# Tuning a minibinder against a GFA family protein

This site on a GFA family protein posed a mixed chemical problem. Tryptophans and prolines offered nonpolar surface, but they lay among charged side chains and exposed loop backbone. A binder had to cover the greasy parts without stranding polar groups away from water.

Target sequence: MTEKSALTGGCLCGAVRYRCPEPPSPGALCHCTSCRRAAGAHAVAWFTVPDSTLVFTHGQPVIFKSSPPVERSFCARCGTQLTYRNQRWPGEVDITVGSLDEPARVAPTAHIWMQDAAAWDKPGDGLPRHPRSRLDPTA

Starting binder, a helical protein of 86 residues: NPDVEKTIRLAEEYDKFLTRRQRKEFRRHFREFVRAYRSGNLTEEDANRFYLAVHNIAERTKNPSEEQIRVVHRLMHFLRLLAGHP

Backbone model:
């Protein structure tokens, strides 16, 4: 099987750039309140890679500890949200799909935390919609 | 639940790479996970406990093969999704 090239991405202004492998499994669109507020967006698409495989090739993001186990990172210059780490799940890092140079290479396969979504936010993509995590039955 | 069924298959695959000592610890958690699922009582915390057990085993494994690394990363990722990934 031919491996695809590594994924690359970064912030809006170019001060922070990264490289990582393709994720081992599909990502999700998260509608939770924390993701919405952190990004200023109705939902955030995430993908996950093993933490040791993410390399910043230019600059370094600023880290915000949003709760004791959770760190979020973003570009200090332009604010682009980049990563999420939770000590509840050590060894993995989540990366915003929107910061990828080629976001189409990483398609989310579900919506999670729909219970926190704005009432007008009604996805039309046919993907499963979970009130909370993927363990919850779709509504 | 197809995500849980996939997780079970990945756990069975990962078991094949473990030493006798690792298997004892791993299978205890795996049986708890499967029992909770089959009784209709699987919670996000059950998934998280199994995730942490797998992480600890993986972290202590010396010189894992590339196949072993690939399998355990997939297993951990699916467990995390079940454990309430935001």
């Amino acid at each position: 099987m031919t491996e695809k090239s590594a994924l690359t991405g970064g912030c809006l202004c170019g001060a922070v750039r990264y490289r990582c492998p393709e994720p081992p499994s599909p990502g999700a669109l998260c509608h939770c309140t924390s993701c919405r507020r952190a990004a200023g967006a109705h939902a955030v698409a995430w993908f996950t890679v093993p933490d040791s495989t993410l390399v910043f090739t230019h600059g370094q993001p600023v880290i915000f500890k949003s709760s004791p186990p959770v760190e979020r990172s973003f570009c200090a210059r332009c604010g682009t949200q980049l990563t999420y780490r939770n000590q509840r799940w050590p060894g993995e890092v989540d990366i915003t799909v929107g910061s990828l140079d080629e976001p189409a290479r990483v398609a989310p396969t579900a919506h999670i935390w729909m219970q926190d979504a704005a009432a007008w936010d009604k996805p039309g993509d046919g993907l499963p919609r979970h009130p909370r995590s993927r363990l919850d039955p779709t509504a | 639940n197809p995500d849980v069924e996939k997780t079970i298959r990945l756990a069975e695959e990962y078991d094949k790479f473990l030493t006798r000592r690792q298997r004892k610890e791993f299978r205890r958690h795996f049986r708890e996970f499967v029992r909770a699922y089959r009784s209709g009582n699987l919670t996000e915390e059950d998934a998280n406990r199994f995730y942490l057990a797998v992480h600890n085993i993986a972290e202590r494994t010396k010189n894992p093969s590339e196949e072993q690394i690939r399998v355990v990363h997939r297993l951990m990722h699916f467990l995390r999704l079940l454990a309430g990934h935001p």

All structures and outcomes here came from computation, not experiment. Each variant was built on and compared with the reference, meaning the best design so far. Changes always refer to binder residues.

## Asn48His

When Asn48His was modeled, the complex was greatly stabilized. On binder helix 3, asparagine had rested against target Arg88 and hydrogen-bonded to target Trp89. Histidine lay against both and hydrogen-bonded to the arginine's side chain and backbone, suggesting that a flat, polar ring suited this loop. The change was kept.

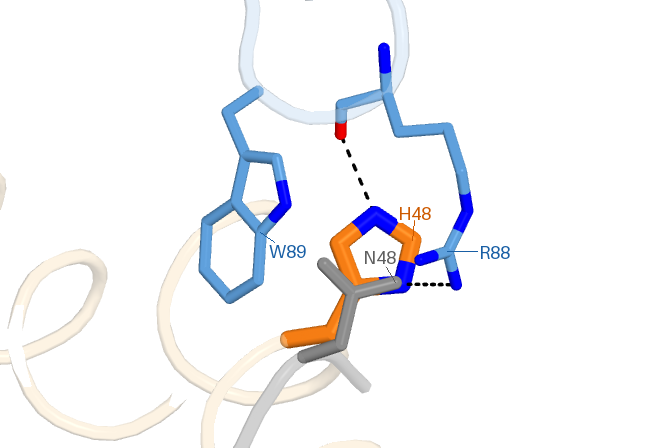
Asn48His beside target Arg88 and Trp89, with the old side chain gray, the new one orange and target residues blue. The close-ups each come from a single predicted structure, whose polar contacts are dashed; a bond that most other predictions lack is treated as absent in the text.

## Glu45Ile

Glu45Ile lowered the binder's predicted affinity. The helix 3 glutamate had formed a salt bridge with target Arg88, whereas isoleucine found no lasting partner. Removing negative charge near the arginine may have been the cost.

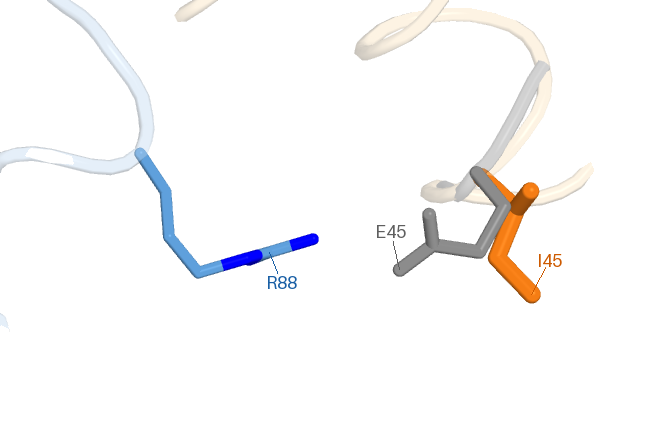
Glu45Ile near target Arg88.

## Glu45Asp + Arg80Lys

In predicted binding, Glu45Asp + Arg80Lys was an improvement over the reference. The shorter aspartate only grazed target Arg88. On helix 4, lysine retained arginine's contact with target Trp89 and salt bridge to Asp94, lost the hydrogen bond to target Thr48, and lay against Glu92 instead of pairing with its charge. Both changes were carried forward, though neither could be credited alone.

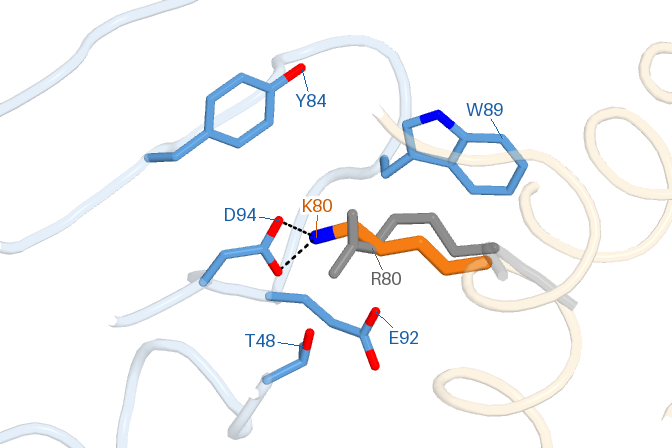
Arg80Lys among target Thr48, Trp89, Glu92 and Asp94.

## Asp3Glu + His77Asn

With Asp3Glu + His77Asn, the complex was expected to be about as stable as before. Glutamate preserved helix 1's salt bridge to target Arg134. On helix 4, asparagine replaced histidine's packing against target Ser25 and Thr48 with hydrogen bonds, perhaps an even trade. Neither change was kept.

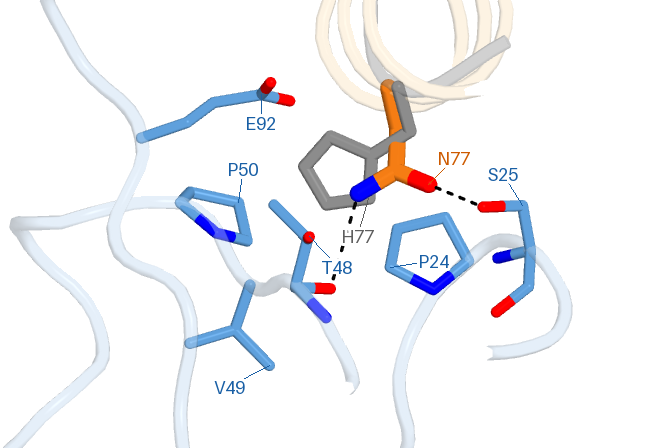
His77Asn near target Pro24, Ser25, Thr48 and Glu92.

## Tyr51Trp

For the Tyr51Trp variant, computed binding strength shrank sharply. The helix 3 tyrosine had nestled against target Trp89, Pro90 and Glu92 while hydrogen-bonding to the proline's backbone. Tryptophan kept the packing without that bond, and binder Leu52 lost touch with target Pro90, suggesting that the larger ring fitted poorly.

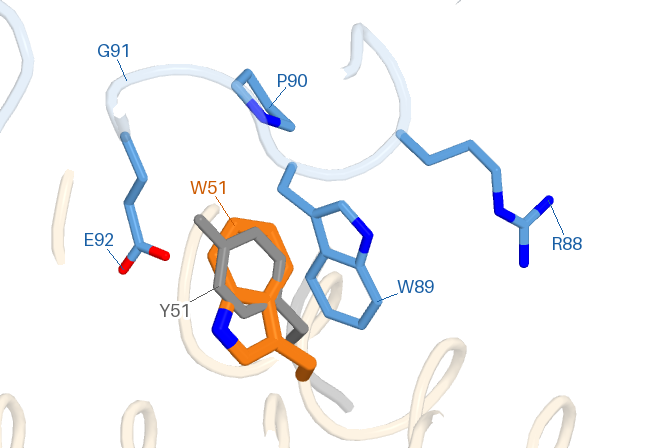
Tyr51Trp beside target Trp89, Pro90 and Glu92.

## Arg74Phe + Leu81Tyr

The modeled complex suggested that Arg74Phe + Leu81Tyr loosened binding. Both helix 4 positions gained contact: phenylalanine settled onto target Pro24, while tyrosine reached target Ser25 and Pro26 and hydrogen-bonded to Arg134. Losses elsewhere, including binder Asp3's salt bridge to that same arginine, may have outweighed these gains.

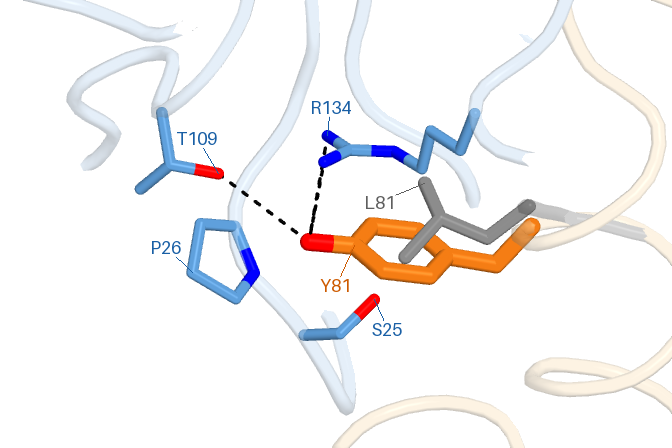
Leu81Tyr near target Ser25, Pro26 and Arg134.

## Tyr51Leu

When Tyr51Leu was modeled, the complex was strongly destabilized. Leucine still touched target Trp89 but gave up Pro90, Glu92 and the backbone hydrogen bond. With larger and smaller replacements both faring badly, the position appeared to need tyrosine's particular shape and hydroxyl group.

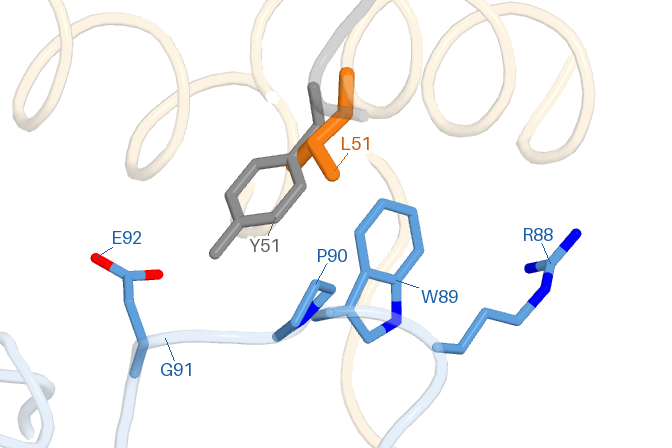
Tyr51Leu beside target Trp89, Pro90 and Glu92.

## Leu82Met

Leu82Met kept predicted affinity essentially unchanged and was not retained. Like leucine, this helix 4 methionine lay against target Leu135, although backbone hydrogen bonds to target Arg134 and Leu135 disappeared. Either sizable nonpolar side chain seemed adequate.

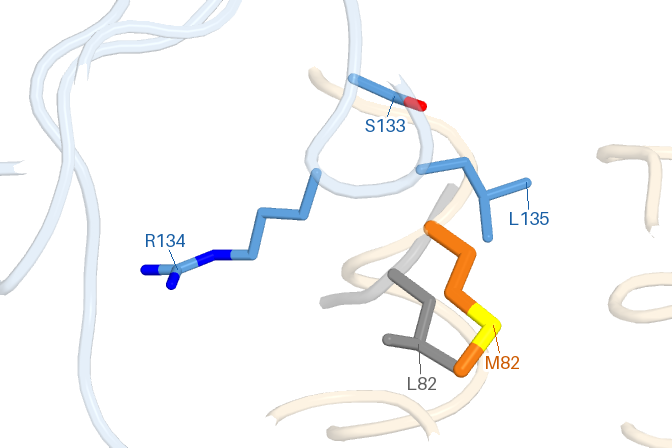
Leu82Met beside target Ser133, Arg134 and Leu135.

## His48Phe

In computed binding, His48Phe was a step backward from the reference. Phenylalanine covered target Arg88 and Trp89 as histidine had, but could not hydrogen-bond to the arginine. This implied that histidine's nitrogens contributed something beyond its flat shape.

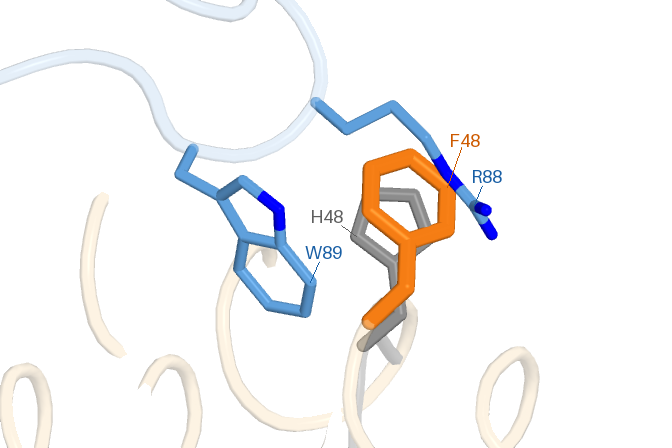
His48Phe beside target Arg88 and Trp89.

## Leu79Met + Lys80Arg

Once the binder acquired Leu79Met + Lys80Arg, the complex was predicted to be less stable. Binder position 79 only brushed target Trp89 either way. Arginine recovered its hydrogen bond to target Thr48 and salt bridge to Glu92, while binder Leu82 lost a backbone hydrogen bond to target Arg134. The result fitted a preference for lysine, but again did not isolate it.

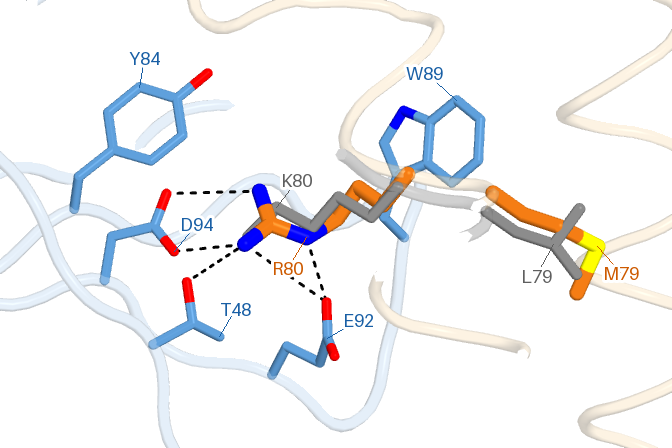
Leu79Met + Lys80Arg near target Thr48, Trp89, Glu92 and Asp94.

## Gly84Gln

For the Gly84Gln variant, predicted binding strength held about steady. In the binder's tail, glycine had scarcely reached target Trp89 and Ile112. Glutamine hydrogen-bonded to target Asp94, but binder His85 left target Cys30 and Trp46, possibly canceling the benefit. The reference stayed as it was.

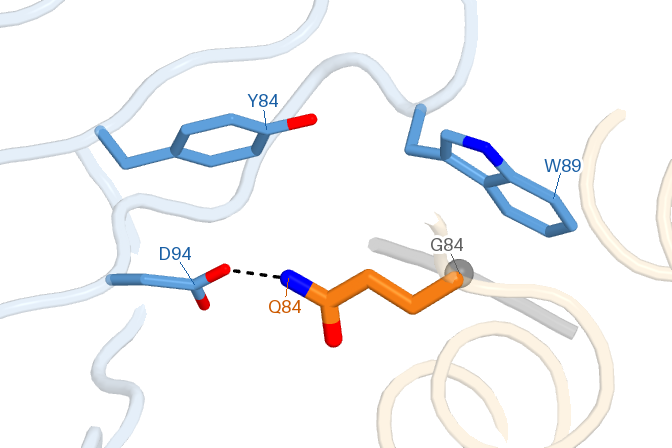
Gly84Gln near target Tyr84, Trp89 and Asp94.

## Lys80Leu + Leu82Ala

Modeling suggested that Lys80Leu + Leu82Ala greatly loosened binding. Leucine touched target Thr48 and Trp89 but could not replace lysine's salt bridge to Asp94. Alanine largely withdrew from target Leu135, and its backbone hydrogen bonds to that loop vanished. Lost charge pairing, lost packing or both could have been responsible.

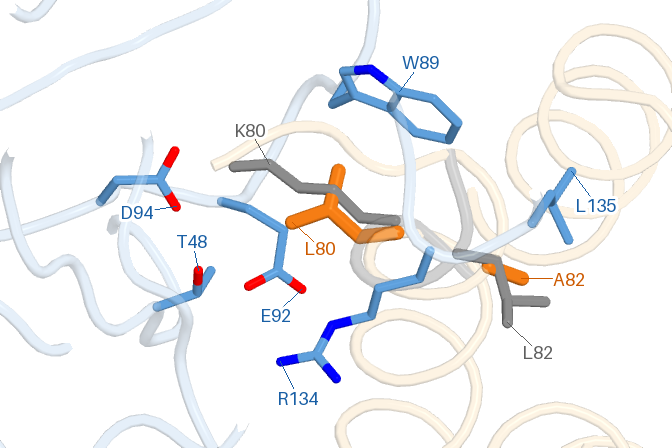
Lys80Leu + Leu82Ala with target Thr48, Trp89, Asp94 and Leu135.

## Gly84Phe

When Gly84Phe was modeled, the complex was stabilized. Where glycine had offered no side chain, phenylalanine lay against target Trp46, Asp94 and Ile112, probably burying nonpolar surface. Neighboring binder His85 also shifted onto target Cys32 and Trp113. This variant became the reference.

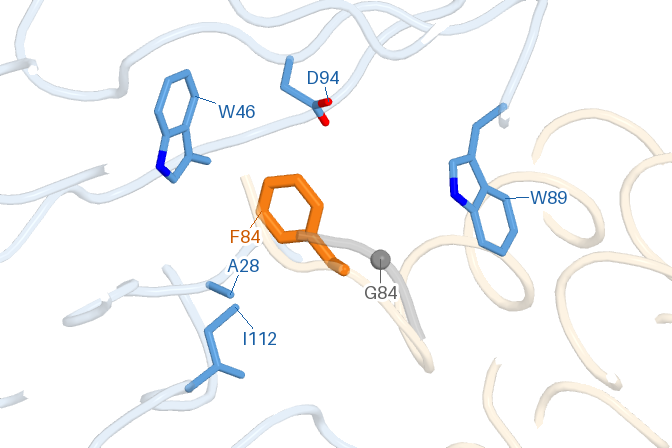
Gly84Phe among target Trp46, Asp94 and Ile112.

## Thr43Ile

Thr43Ile lowered predicted affinity. In the binder loop before helix 3, both side chains merely skimmed target Leu135, so local contacts did not explain the result. Binder Phe84 lost contact with target Trp46 and Asp94, which hinted at an indirect effect.

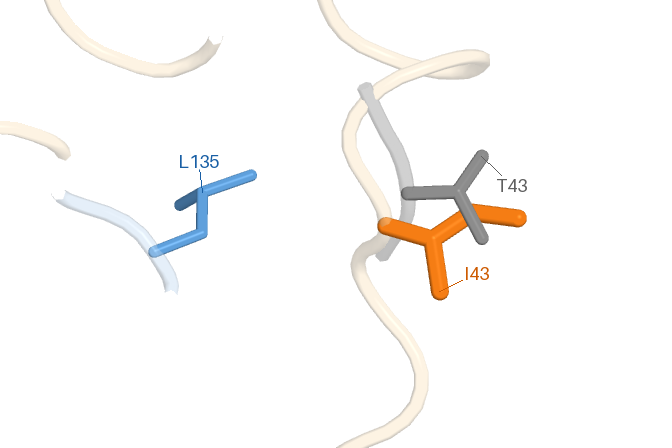
Thr43Ile near target Leu135.

## Asp46Gln + His55Tyr

In modeled binding, Asp46Gln + His55Tyr fell behind the reference. On binder helix 3, position 46 had no persistent target contact before or after, while tyrosine kept histidine's contact with target Pro90 and added Gly91. Some packing was lost elsewhere, including that of binder Phe84 against target Trp46, but this variant alone could not assign the cause.

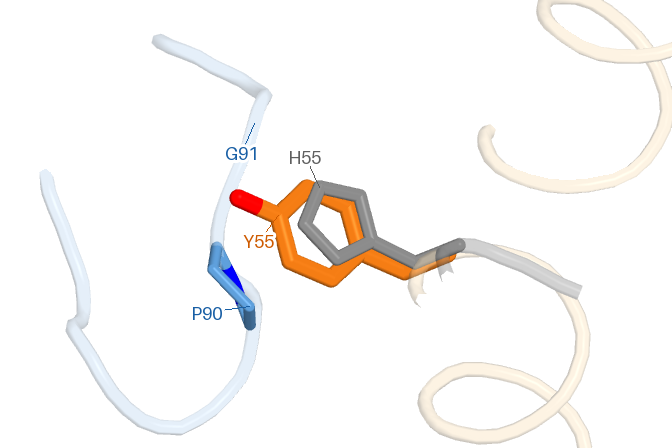
His55Tyr beside target Pro90 and Gly91.

## Arg28Lys

With Arg28Lys, the complex was expected to remain about as stable. This helix 2 position kept its positive charge, and neither side chain engaged the target. The change was not carried forward.

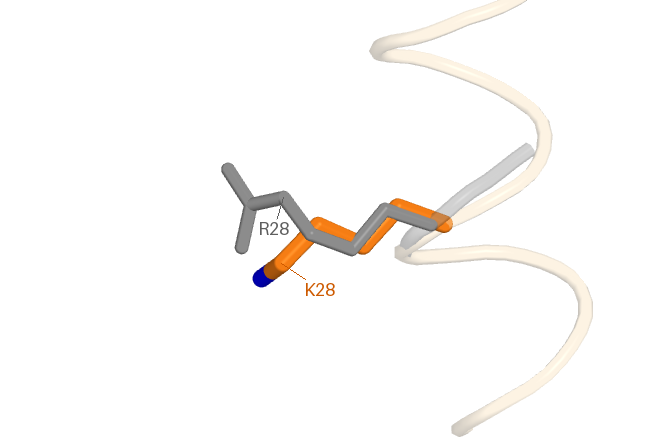
Arg28Lys, with no target residue close enough to draw.

## His55Tyr

For His55Tyr alone, computed binding strength persisted, and the reference stood. Tyrosine rested on target Pro90 as histidine had, so either ring seemed acceptable. That pointed to Asp46Gln, alone or in combination, as the source of the earlier pair's setback.

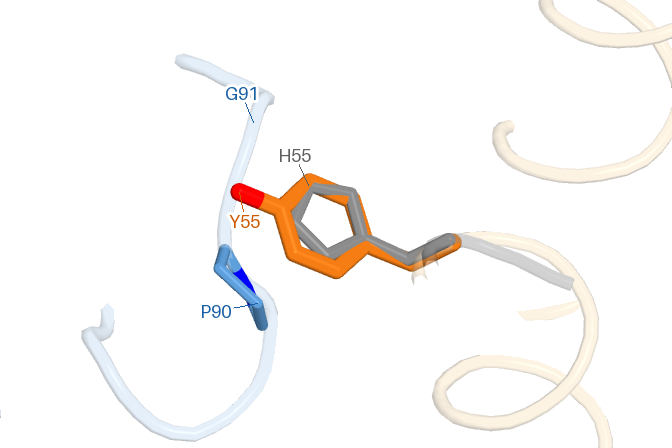
His55Tyr near target Pro90 and Gly91.

## Leu42Met

The modeled complex suggested that Leu42Met did not appreciably change binding, and it was not adopted. From the binder loop before helix 3, both side chains leaned on target Leu135, apparently supplying similar nonpolar contact.

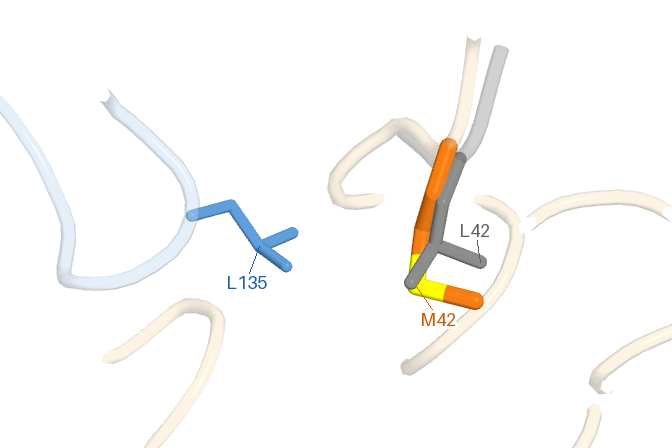
Leu42Met beside target Leu135.

## The final design

The best design combined Glu45Asp + Asn48His + Arg80Lys + Gly84Phe. It was predicted to bind far better than the starting binder, and its interface was modeled with confidence.

Final sequence: NPDVEKTIRLAEEYDKFLTRRQRKEFRRHFREFVRAYRSGNLTEDDAHRFYLAVHNIAERTKNPSEEQIRVVHRLMHFLKLLAFHP

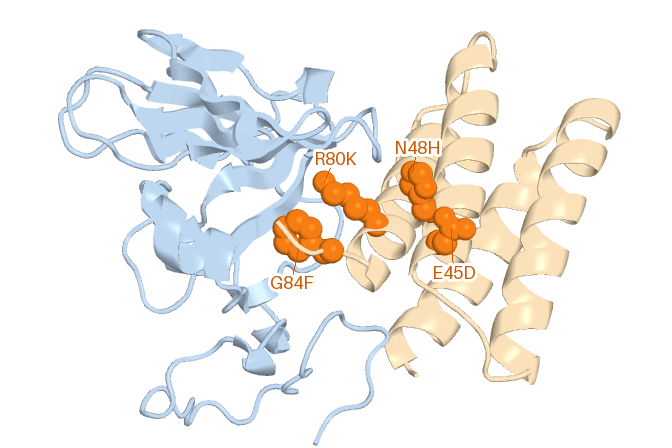
The final complex, with the target pale blue, the binder pale orange and side chains that differ from the start as orange spheres.

## What this target wanted from a binder

Against the target stretch from Arg88 to Glu92, the predictions favored rings that could also hydrogen-bond: histidine at binder position 48 and tyrosine at 51. They favored a positive side chain at binder position 80, facing target Asp94, with lysine tentatively ahead of arginine, although that position was only changed alongside others.

Nonpolar contacts completed the modeled interface. Leucine or methionine served at binder positions 42 and 82, around target Leu135, and phenylalanine at binder position 84 covered target Trp46 and Ile112.

The predictions argued most strongly against replacing binder Tyr51, or removing the charge at 80 together with the bulk at 82. They also disfavored isoleucine at binder positions 43 and 45, and possibly the loss of the acid at 46. Extra contacts were no guarantee of tighter predicted binding, especially when existing ones disappeared elsewhere.